# Shaping a helical minibinder for a restriction enzyme domain

We began with a minibinder of 79 residues, two helices joined by an acidic loop, lying against a mostly helical face of its target. That target was a type I restriction enzyme R protein N-terminal domain-containing protein from candidate phyla bacteria. All structures and binding effects here were predicted by computation, and none was measured.

The target sequence: MKQQKEPLDFPRQLIKGRIAEVVFEQMFREAGDFAILRFGYEYTLPELAQYQKSYRDNAKADKVMETVRHAPDFVLASKEKGIVFLVEVKYRSEVRAVEMLKLAKSAVNRWDPSWIFVASPETFYLSSCHEIINASGVIKELSVGWVAEDIQKRYLGLLHEFERCAKR

The starting binder: MKEKKKKLKEILEKNEKELEKLFKELIKIMFELDELEDDDDDDDSDDELEGLLKKIAEVDKKIDIVSTKNVKVYAKLNR

A model of the two together, with the target as the first chain:
Amino acid sequence: MKQQKEPLDFPRQLIKGRIAEVVFEQMFREAGDFAILRFGYEYTLPELAQYQKSYRDNAKADKVMETVRHAPDFVLASKEKGIVFLVEVKYRSEVRAVEMLKLAKSAVNRWDPSWIFVASPETFYLSSCHEIINASGVIKELSVGWVAEDIQKRYLGLLHEFERCAKR
Amino acid sequence: MKEKKKKLKEILEKNEKELEKLFKELIKIMFELDELEDDDDDDDSDDELEGLLKKIAEVDKKIDIVSTKNVKVYAKLNR
Repeated sequence: MKQQKEPLDFPRQLIKGRIAEVVFEQMFREAGDFAILRFGYEYTLPELAQYQKSYRDNAKADKVMETVRHAPDFVLASKEKGIVFLVEVKYRSEVRAVEMLKLAKSAVNRWDPSWIFVASPETFYLSSCHEIINASGVIKELSVGWVAEDIQKRYLGLLHEFERCAKR
Repeated sequence: MKEKKKKLKEILEKNEKELEKLFKELIKIMFELDELEDDDDDDDSDDELEGLLKKIAEVDKKIDIVSTKNVKVYAKLNR
């Protein structure tokens, strides 16, 4: 009998992460005040992995590759709101302050300033990493002033279908 | 001019429905992963997992194509 508990979690995490990224991108485009640029290397993870060993003995190249590997997923810009920030997108079934604090501290070490967007079954969250750190891991709900409530509710409906098939 | 905006909005609607369809394909793959996890005695499970990973990549590629089309349509609508 084979013990295969862990290999199936990775494909699920890929799906969860990708759905969250698509939801983020489409939701903010539908809101209308935002321009979005893809910045992350999620399509290049296999390519990054194949080069990781080649660069490991070169400390400068390895450091650059580590920075690139952890690039935030998007640039979110709004002329009306006067913002341009890097956004890392996460999916979480449950949002926990200890975990958010760890994520925000890690993100600041590589890409400062940056913001974290979290898609969850309950609601969407968005805060800067510095706000999360200053609030000891508390991340704020996404403002209805940025994305109208009816838009947020529709995209949450899509996540509810997904959550039913994923691990609780 | 008015007709051009109407056609662009129809393209957005079509693409949003296509994205919903692609999301449902990903959900189906999640169900297939669940069924694969329940079959501990199948020696071919690694091949089935590889096949599911390829399906995920295929659906993701289609999502990227549709999303990129929407970027171009929104750029034209906001001109």

Residues belong to the binder unless I assign them to the target. On the first helix, Phe23, Leu26, Ile27 and Met30 covered a hydrophobic patch that included the target's Ile15, Ile19, Val22, Leu158 and Phe162. The second helix added Ile56 and Ile63. Around them lay salt bridges, from Asp34 and Glu37 to target Arg12, Asp60 to target Arg18, and Asp64 to target Arg38.

Each mutant was made from, and compared with, the best design so far, which I'll call the working design.

## 1. Aspartate 60 to lysine

For aspartate 60 to lysine, the computed result was far weaker binding. Asp60 had rested against target Arg18 in a salt bridge. The mutant could not be placed reliably, but the likely trouble was a positive charge facing another positive charge.

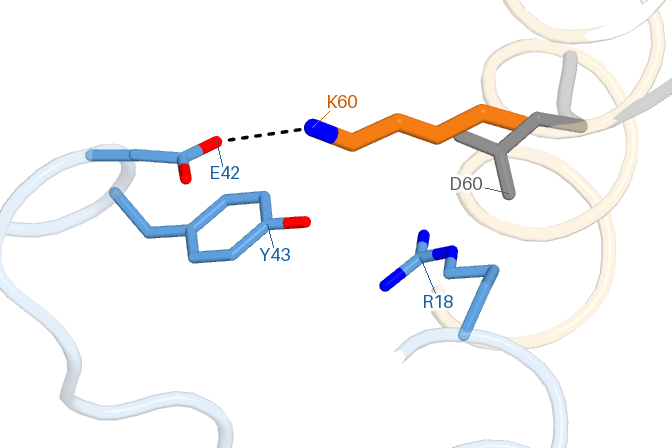
Aspartate 60 to lysine, with the old side chain in gray, the new in orange, and target Arg18, Glu42 and Tyr43 in blue. Only one of the repeated predictions is pictured each time, with dashes for its possible hydrogen bonds; the text follows the consensus of the predictions, so the two can differ.

## 2. Aspartate 34 to isoleucine, asparagine 70 to tryptophan

Changing aspartate 34 to isoleucine and asparagine 70 to tryptophan greatly weakened the predicted association. Asp34 had paired with target Arg12, and Asn70 had hydrogen-bonded to target Gln26. Both polar groups gave way to hydrophobic bulk, and no dependable pose emerged, so we can't apportion the blame.

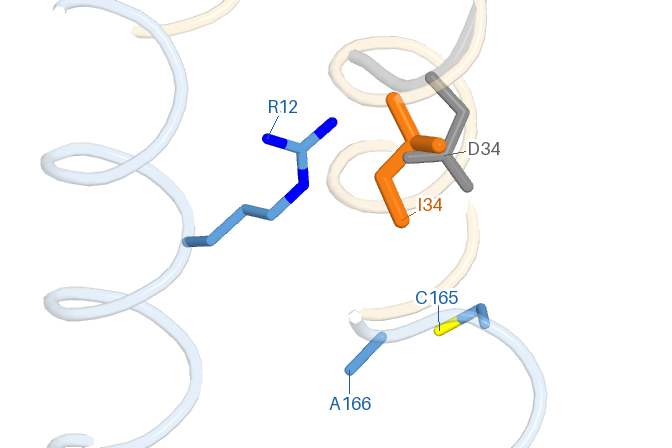
Aspartate 34 to isoleucine, overlaid on the earlier pose, with target Arg12, Cys165 and Ala166.

## 3. Aspartate 40 to proline

Aspartate 40 to proline yielded a binder expected to grip about as firmly. Neither residue kept a lasting contact with the target, and the loop apparently tolerated proline's stiffer backbone.

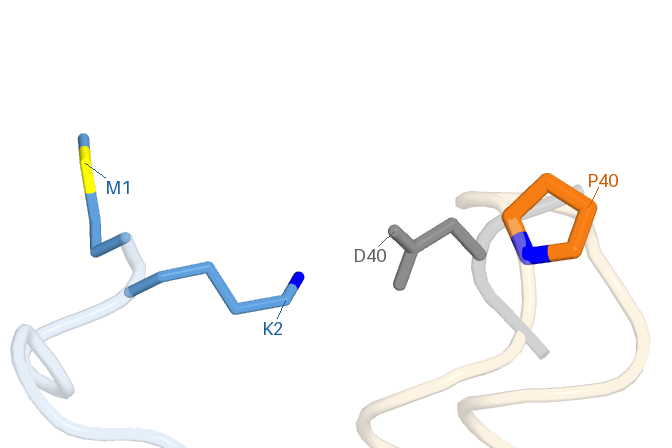
Aspartate 40 to proline, with target Met1 and Lys2.

## 4. Asparagine 70 to tyrosine

The modelled effect of asparagine 70 to tyrosine on binding was negative. The mutant's placement was uncertain, but a large ring probably could not reproduce the small amide's hydrogen bond from the second helix to target Gln26.

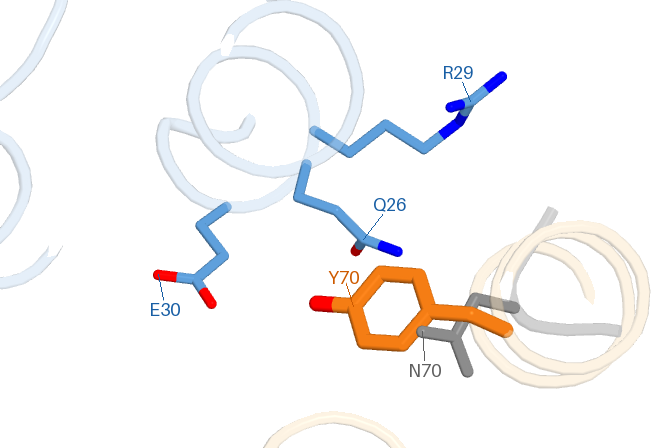
Asparagine 70 to tyrosine, with target Gln26, Arg29 and Glu30.

## 5. Lysine 24 to glutamine

On this prediction, lysine 24 to glutamine made little difference to binding. Both side chains only grazed target Glu161 from the first helix, suggesting that the charge contributed little in this design.

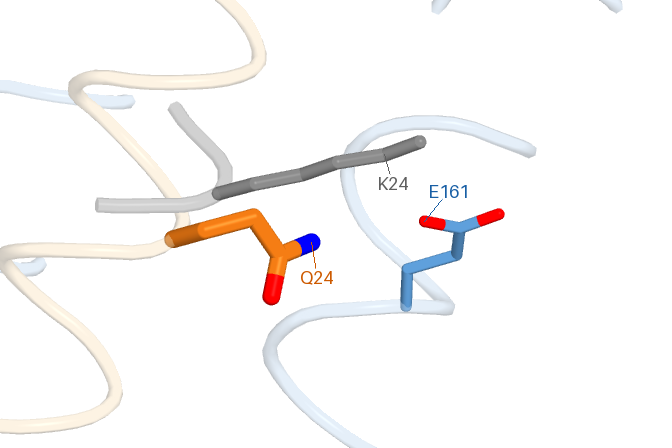
Lysine 24 to glutamine, with target Glu161.

## 6. Isoleucine 29 to glutamine

For isoleucine 29 to glutamine, computation gave weaker binding. Ile29 had merely brushed target Ile15, and the mutant had no trustworthy pose, so the contacts don't explain the loss. Perhaps isoleucine supported the binder's own packing.

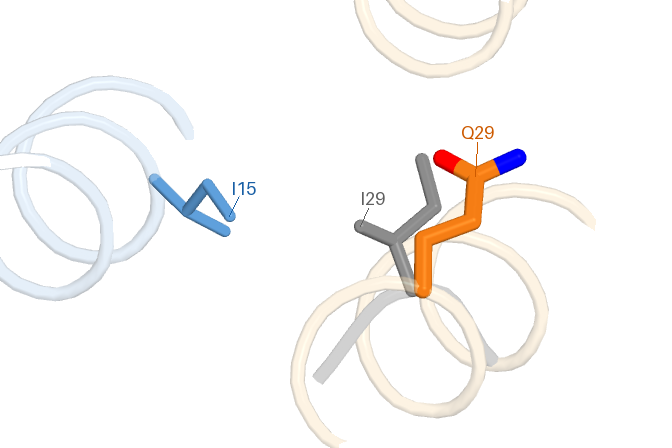
Isoleucine 29 to glutamine, with target Ile15.

## 7. Aspartate 46 to histidine, valine 71 to aspartate

Together, aspartate 46 to histidine and valine 71 to aspartate left the predicted association about the same. On the second helix, Asp71 replaced valine's packing against target Arg29 with a salt bridge. His46 skimmed target Gln4, where aspartate had lacked a steady partner, and Ile56 picked up target Leu14. The new bridge may only have repaid the cost of taking its charges away from water. We still had our starting binder as the working design.

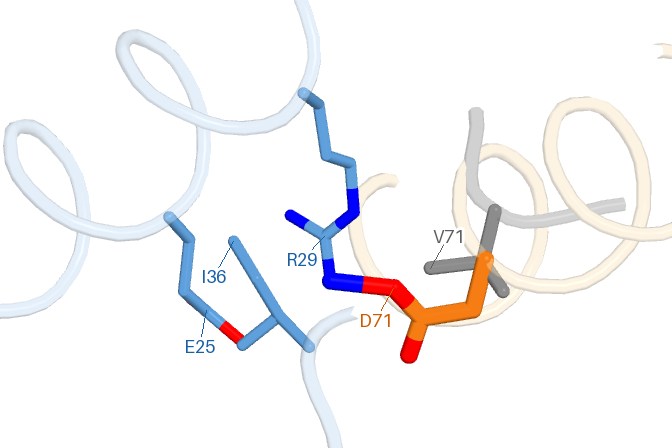
Valine 71 to aspartate, with target Glu25, Arg29 and Ile36.

## 8. Leucine 26 to phenylalanine

Leucine 26 to phenylalanine produced a binder predicted to grip more firmly. From the first helix, leucine had lain against target Ile15 and Ile19. The ring kept both and also reached target Arg18, presumably filling the space better against that arginine's long side chain. Phe26 entered the working design.

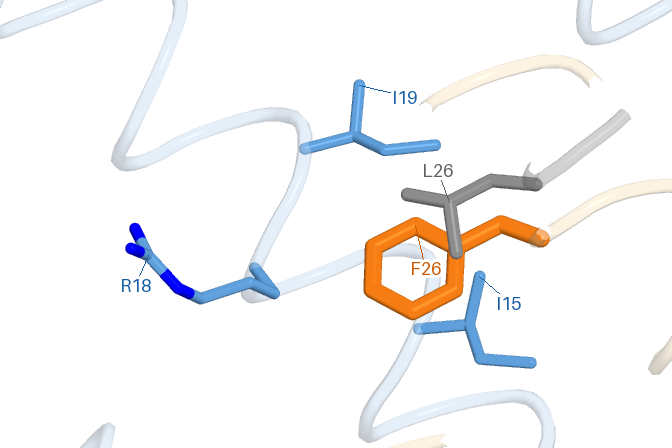
Leucine 26 to phenylalanine, with target Ile15, Arg18 and Ile19.

## 9. Phenylalanine 26 to methionine, aspartate 64 to glutamate

Phenylalanine 26 to methionine with aspartate 64 to glutamate had a negative effect on computed binding. Met26 retained target Ile15 but lost target Arg18 and Ile19. The longer Glu64 kept the bridge to target Arg38 and added one to target Arg18. Lost packing plausibly outweighed that gain, though neither substitution was tested alone.

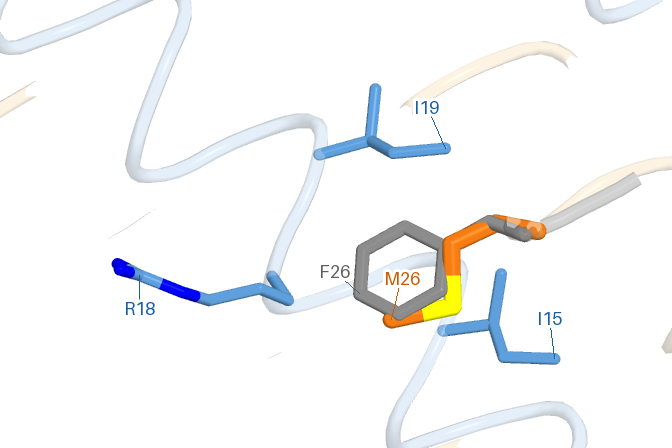
Phenylalanine 26 to methionine, with target Ile15, Arg18 and Ile19.

## 10. Leucine 33 to alanine, serine 67 to glutamate

Leucine 33 to alanine with serine 67 to glutamate was predicted to make binding much weaker. Leu33 had nestled against target Pro11 and Arg12, whereas Ser67 had scarcely reached target Gln26 and Arg38. Trimming the leucine could have removed useful packing, but with two changes and no reliable pose, the cause stayed open.

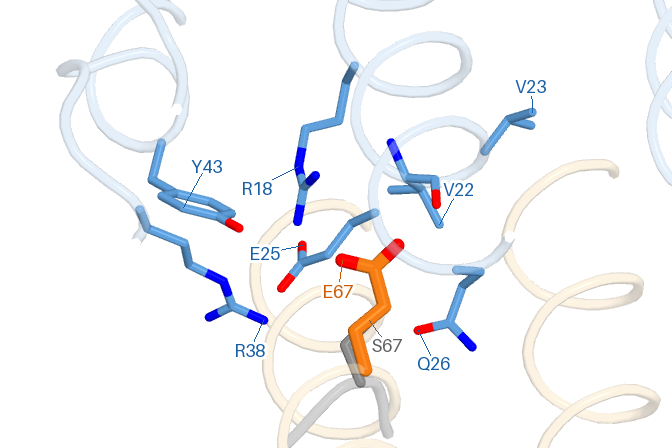
Serine 67 to glutamate, overlaid on the earlier pose, with target residues including Arg18, Glu25, Gln26 and Arg38.

## 11. Glutamate 16 to histidine

For glutamate 16 to histidine, the computed result was tighter binding. Early in the first helix, glutamate had made only glancing contact with target Arg154 and Tyr155. Histidine settled against both, and against target Leu158, so a flat, mostly neutral ring seemed to suit this surface. Salt bridges also appeared from Glu13 to target Arg154 and from Asp64 to target Arg18. His16 was carried forward.

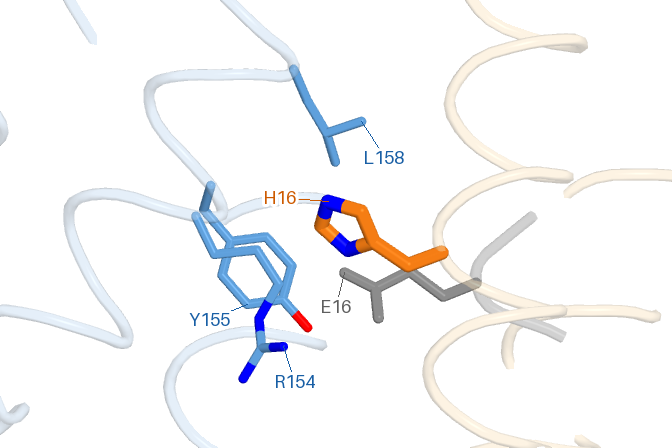
Glutamate 16 to histidine, with target Arg154, Tyr155 and Leu158.

## 12. Isoleucine 63 to alanine

Relative to the working design, isoleucine 63 to alanine weakened the modelled association. Isoleucine had covered target Val22, which alanine's methyl group hardly reached, probably leaving a gap. Farther away, Glu13 lost its bridge to target Arg154.

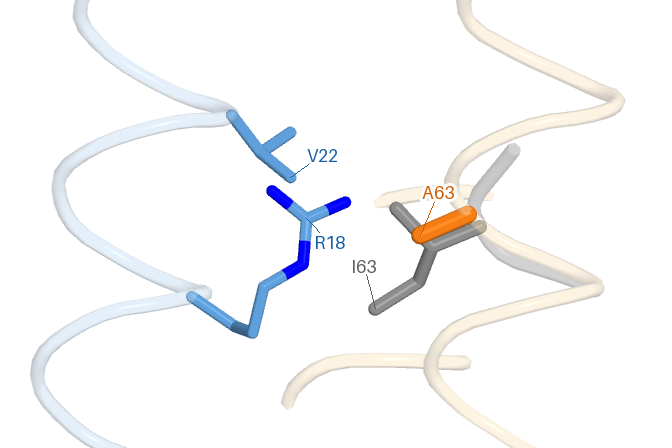
Isoleucine 63 to alanine, with target Arg18 and Val22.

## 13. Phenylalanine 26 to tyrosine, isoleucine 63 to histidine

Phenylalanine 26 to tyrosine and isoleucine 63 to histidine gave a binder expected to grip far less firmly. Their immediate partners don't explain it: Tyr26 still met target Ile15, Arg18 and Ile19, and His63 still met target Val22. Elsewhere, Ile56 gained target Leu14, while Glu13, Glu20 and Leu33 lost target Arg154, Leu158 and Arg12, respectively. One reading is that polar groups were costly to bury in this hydrophobic centre.

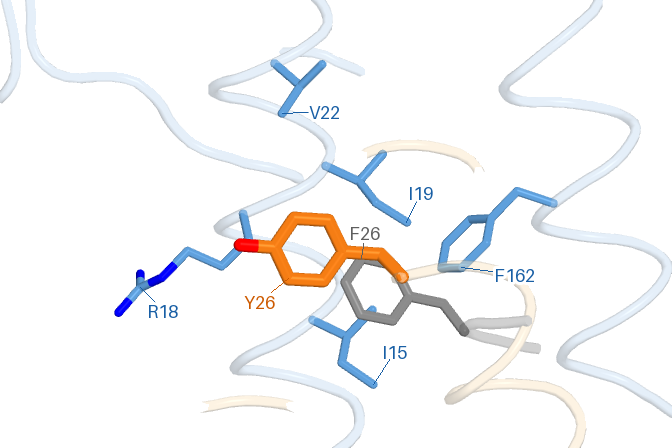
Phenylalanine 26 to tyrosine, with target Ile15, Arg18, Ile19, Val22 and Phe162.

## 14. Tyrosine 74 to arginine

The predicted effect of tyrosine 74 to arginine on binding was positive. Near the end of the second helix, tyrosine had leaned on target Arg29 and Glu30 and hydrogen-bonded to target Glu30 and Tyr155. Arginine kept the packing and formed a salt bridge with that glutamate, which may explain the gain. Meanwhile, Ser67 gained a hydrogen bond to target Gln26, and Asp34 let go of target Arg168. Arg74 stayed in the working design.

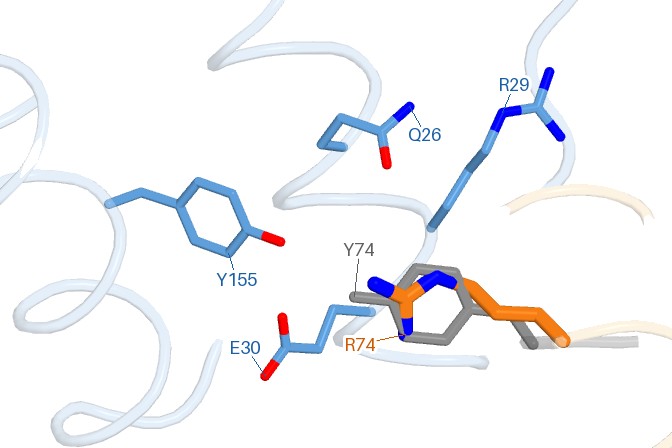
Tyrosine 74 to arginine, with target Gln26, Arg29, Glu30 and Tyr155.

## 15. Serine 45 to tyrosine, serine 67 to glutamate

On this prediction, serine 45 to tyrosine with serine 67 to glutamate made binding stronger. Glu67 traded serine's hydrogen bond for salt bridges to target Arg18 and Arg38 and packing against target Val22, despite the nearby negative charge of target Glu25. Tyr45 brushed target Leu8, where serine had made no lasting contact, and Asp39 gained a backbone hydrogen bond to target Lys5.

Both substitutions were kept. Since Glu67 was acceptable here, suspicion for mutant 10 shifted toward Ala33, although the surrounding design had changed too.

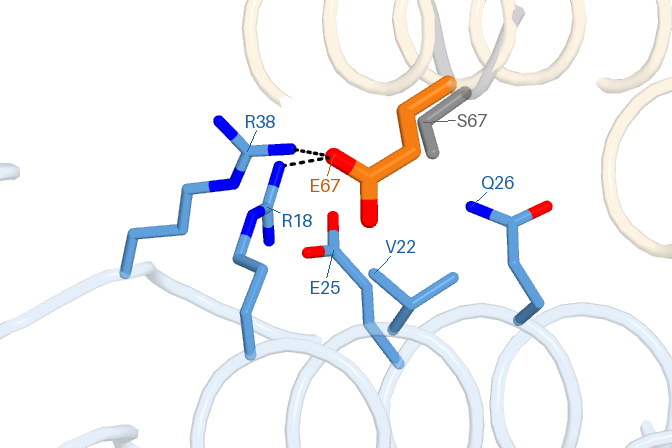
Serine 67 to glutamate, with target Arg18, Val22, Glu25, Gln26 and Arg38.

## 16. Isoleucine 27 to glycine, lysine 28 to asparagine

For isoleucine 27 to glycine with lysine 28 to asparagine, computation gave tighter binding. Ile27 had pressed against target Glu161, Phe162 and Cys165, whereas glycine only skimmed that helix. Asn28 hydrogen-bonded to target Arg168, while lysine had had no steady partner.

Elsewhere, His16 gained a hydrogen bond to the backbone of target Arg154, and Glu20 met the like-charged target Glu161. Phe31 lost target Cys165, and Glu67 lost target Val22. Glycine usually destabilizes a helix, but removing bulk may have let this one settle differently. Both substitutions went forward, and we can't credit either alone.

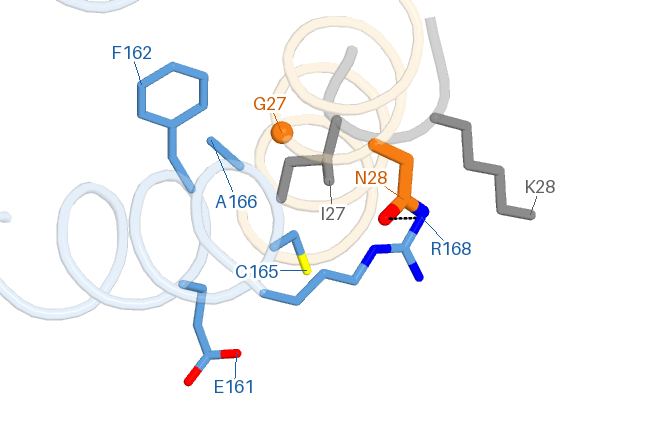
Isoleucine 27 to glycine and lysine 28 to asparagine, with target Glu161, Phe162, Cys165, Ala166 and Arg168.

## 17. Aspartate 42 to asparagine

Aspartate 42 to asparagine did not appreciably alter the predicted association. The loop aspartate had formed a salt bridge with target Lys5, and the neutral amide held no steady contact. That pairing between two loops was apparently worth little.

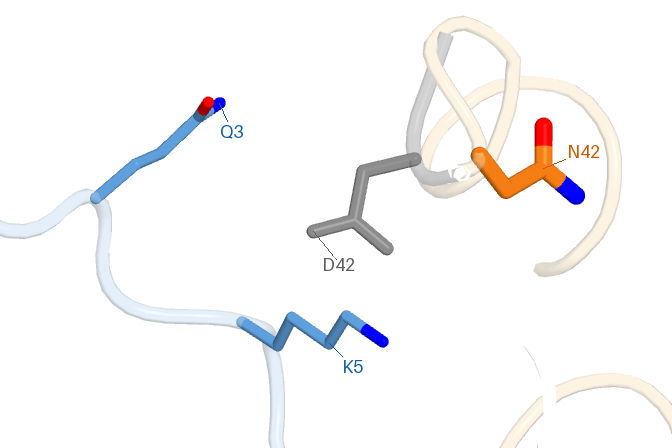
Aspartate 42 to asparagine, with target Gln3 and Lys5.

## 18. Tyrosine 45 to tryptophan

Tyrosine 45 to tryptophan yielded a binder modelled to grip about as firmly. In the working design, Tyr45 lay against target Lys5 and Glu6, hydrogen-bonding to the latter's backbone. Tryptophan instead covered target Lys5 and Leu8, while Asp39 and Asp42 lost their bonds to that lysine. The gains and losses may have cancelled, and Tyr45 remained.

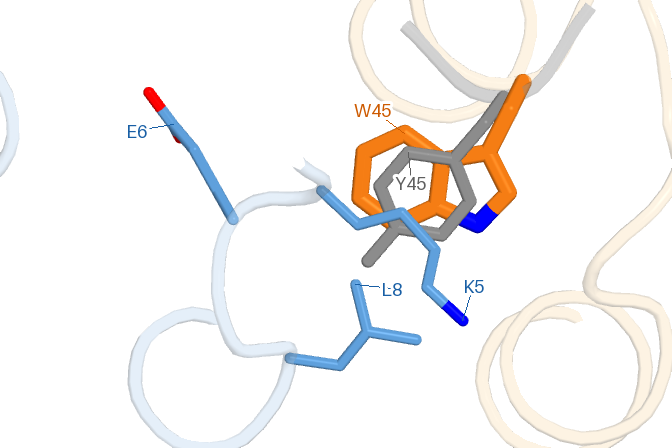
Tyrosine 45 to tryptophan, with target Lys5, Glu6 and Leu8.

## What the target asked of a binder

The best design was mutant 16, predicted to bind far better than the start, with a confidently modelled interface. Its new residues were His16, Phe26, Gly27, Asn28, Tyr45, Glu67 and Arg74.

The final binder: MKEKKKKLKEILEKNHKELEKLFKEFGNIMFELDELEDDDDDDDYDDELEGLLKKIAEVDKKIDIVETKNVKVRAKLNR

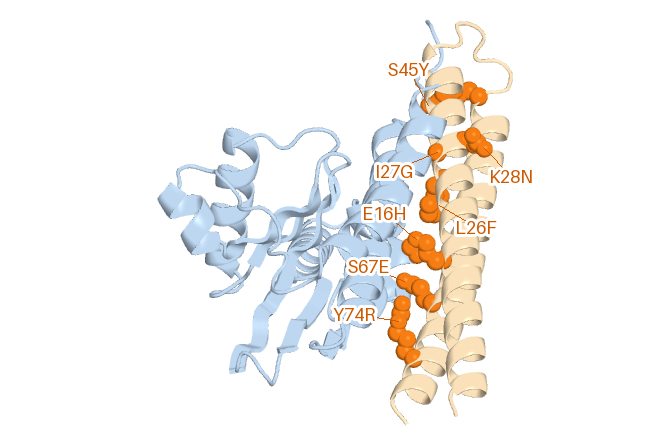
The final complex, with the target in pale blue, the binder in pale orange, and side chains that differ from the start as orange spheres.

So what did the predictions favor? First came a hydrophobic centre, with phenylalanine at 26 against target Ile15, Arg18 and Ile19, and isoleucine at 63 over target Val22. Ile29 and probably Leu33 were worth preserving. Phe23 and Met30 also lined this surface, though neither was varied.

Around that centre, they favored acids facing the target's arginines: positions 34 and 37 at target Arg12, and 60, 64 and 67 at target Arg18, with 67 also reaching target Arg38. Toward the edges, they preferred histidine at 16 against target Arg154, Tyr155 and Leu158, a small amide at 70 for target Gln26, and arginine at 74 beside target Glu30. Gly27 and Asn28 were supported only as a pair, as were Tyr45 and Glu67.

The loop substitutions made little predicted difference. The things to avoid, on these predictions, were a positive charge at 60, a bulky ring at 70, and smaller or more polar side chains at the hydrophobic positions 26, 29, 33 and 63.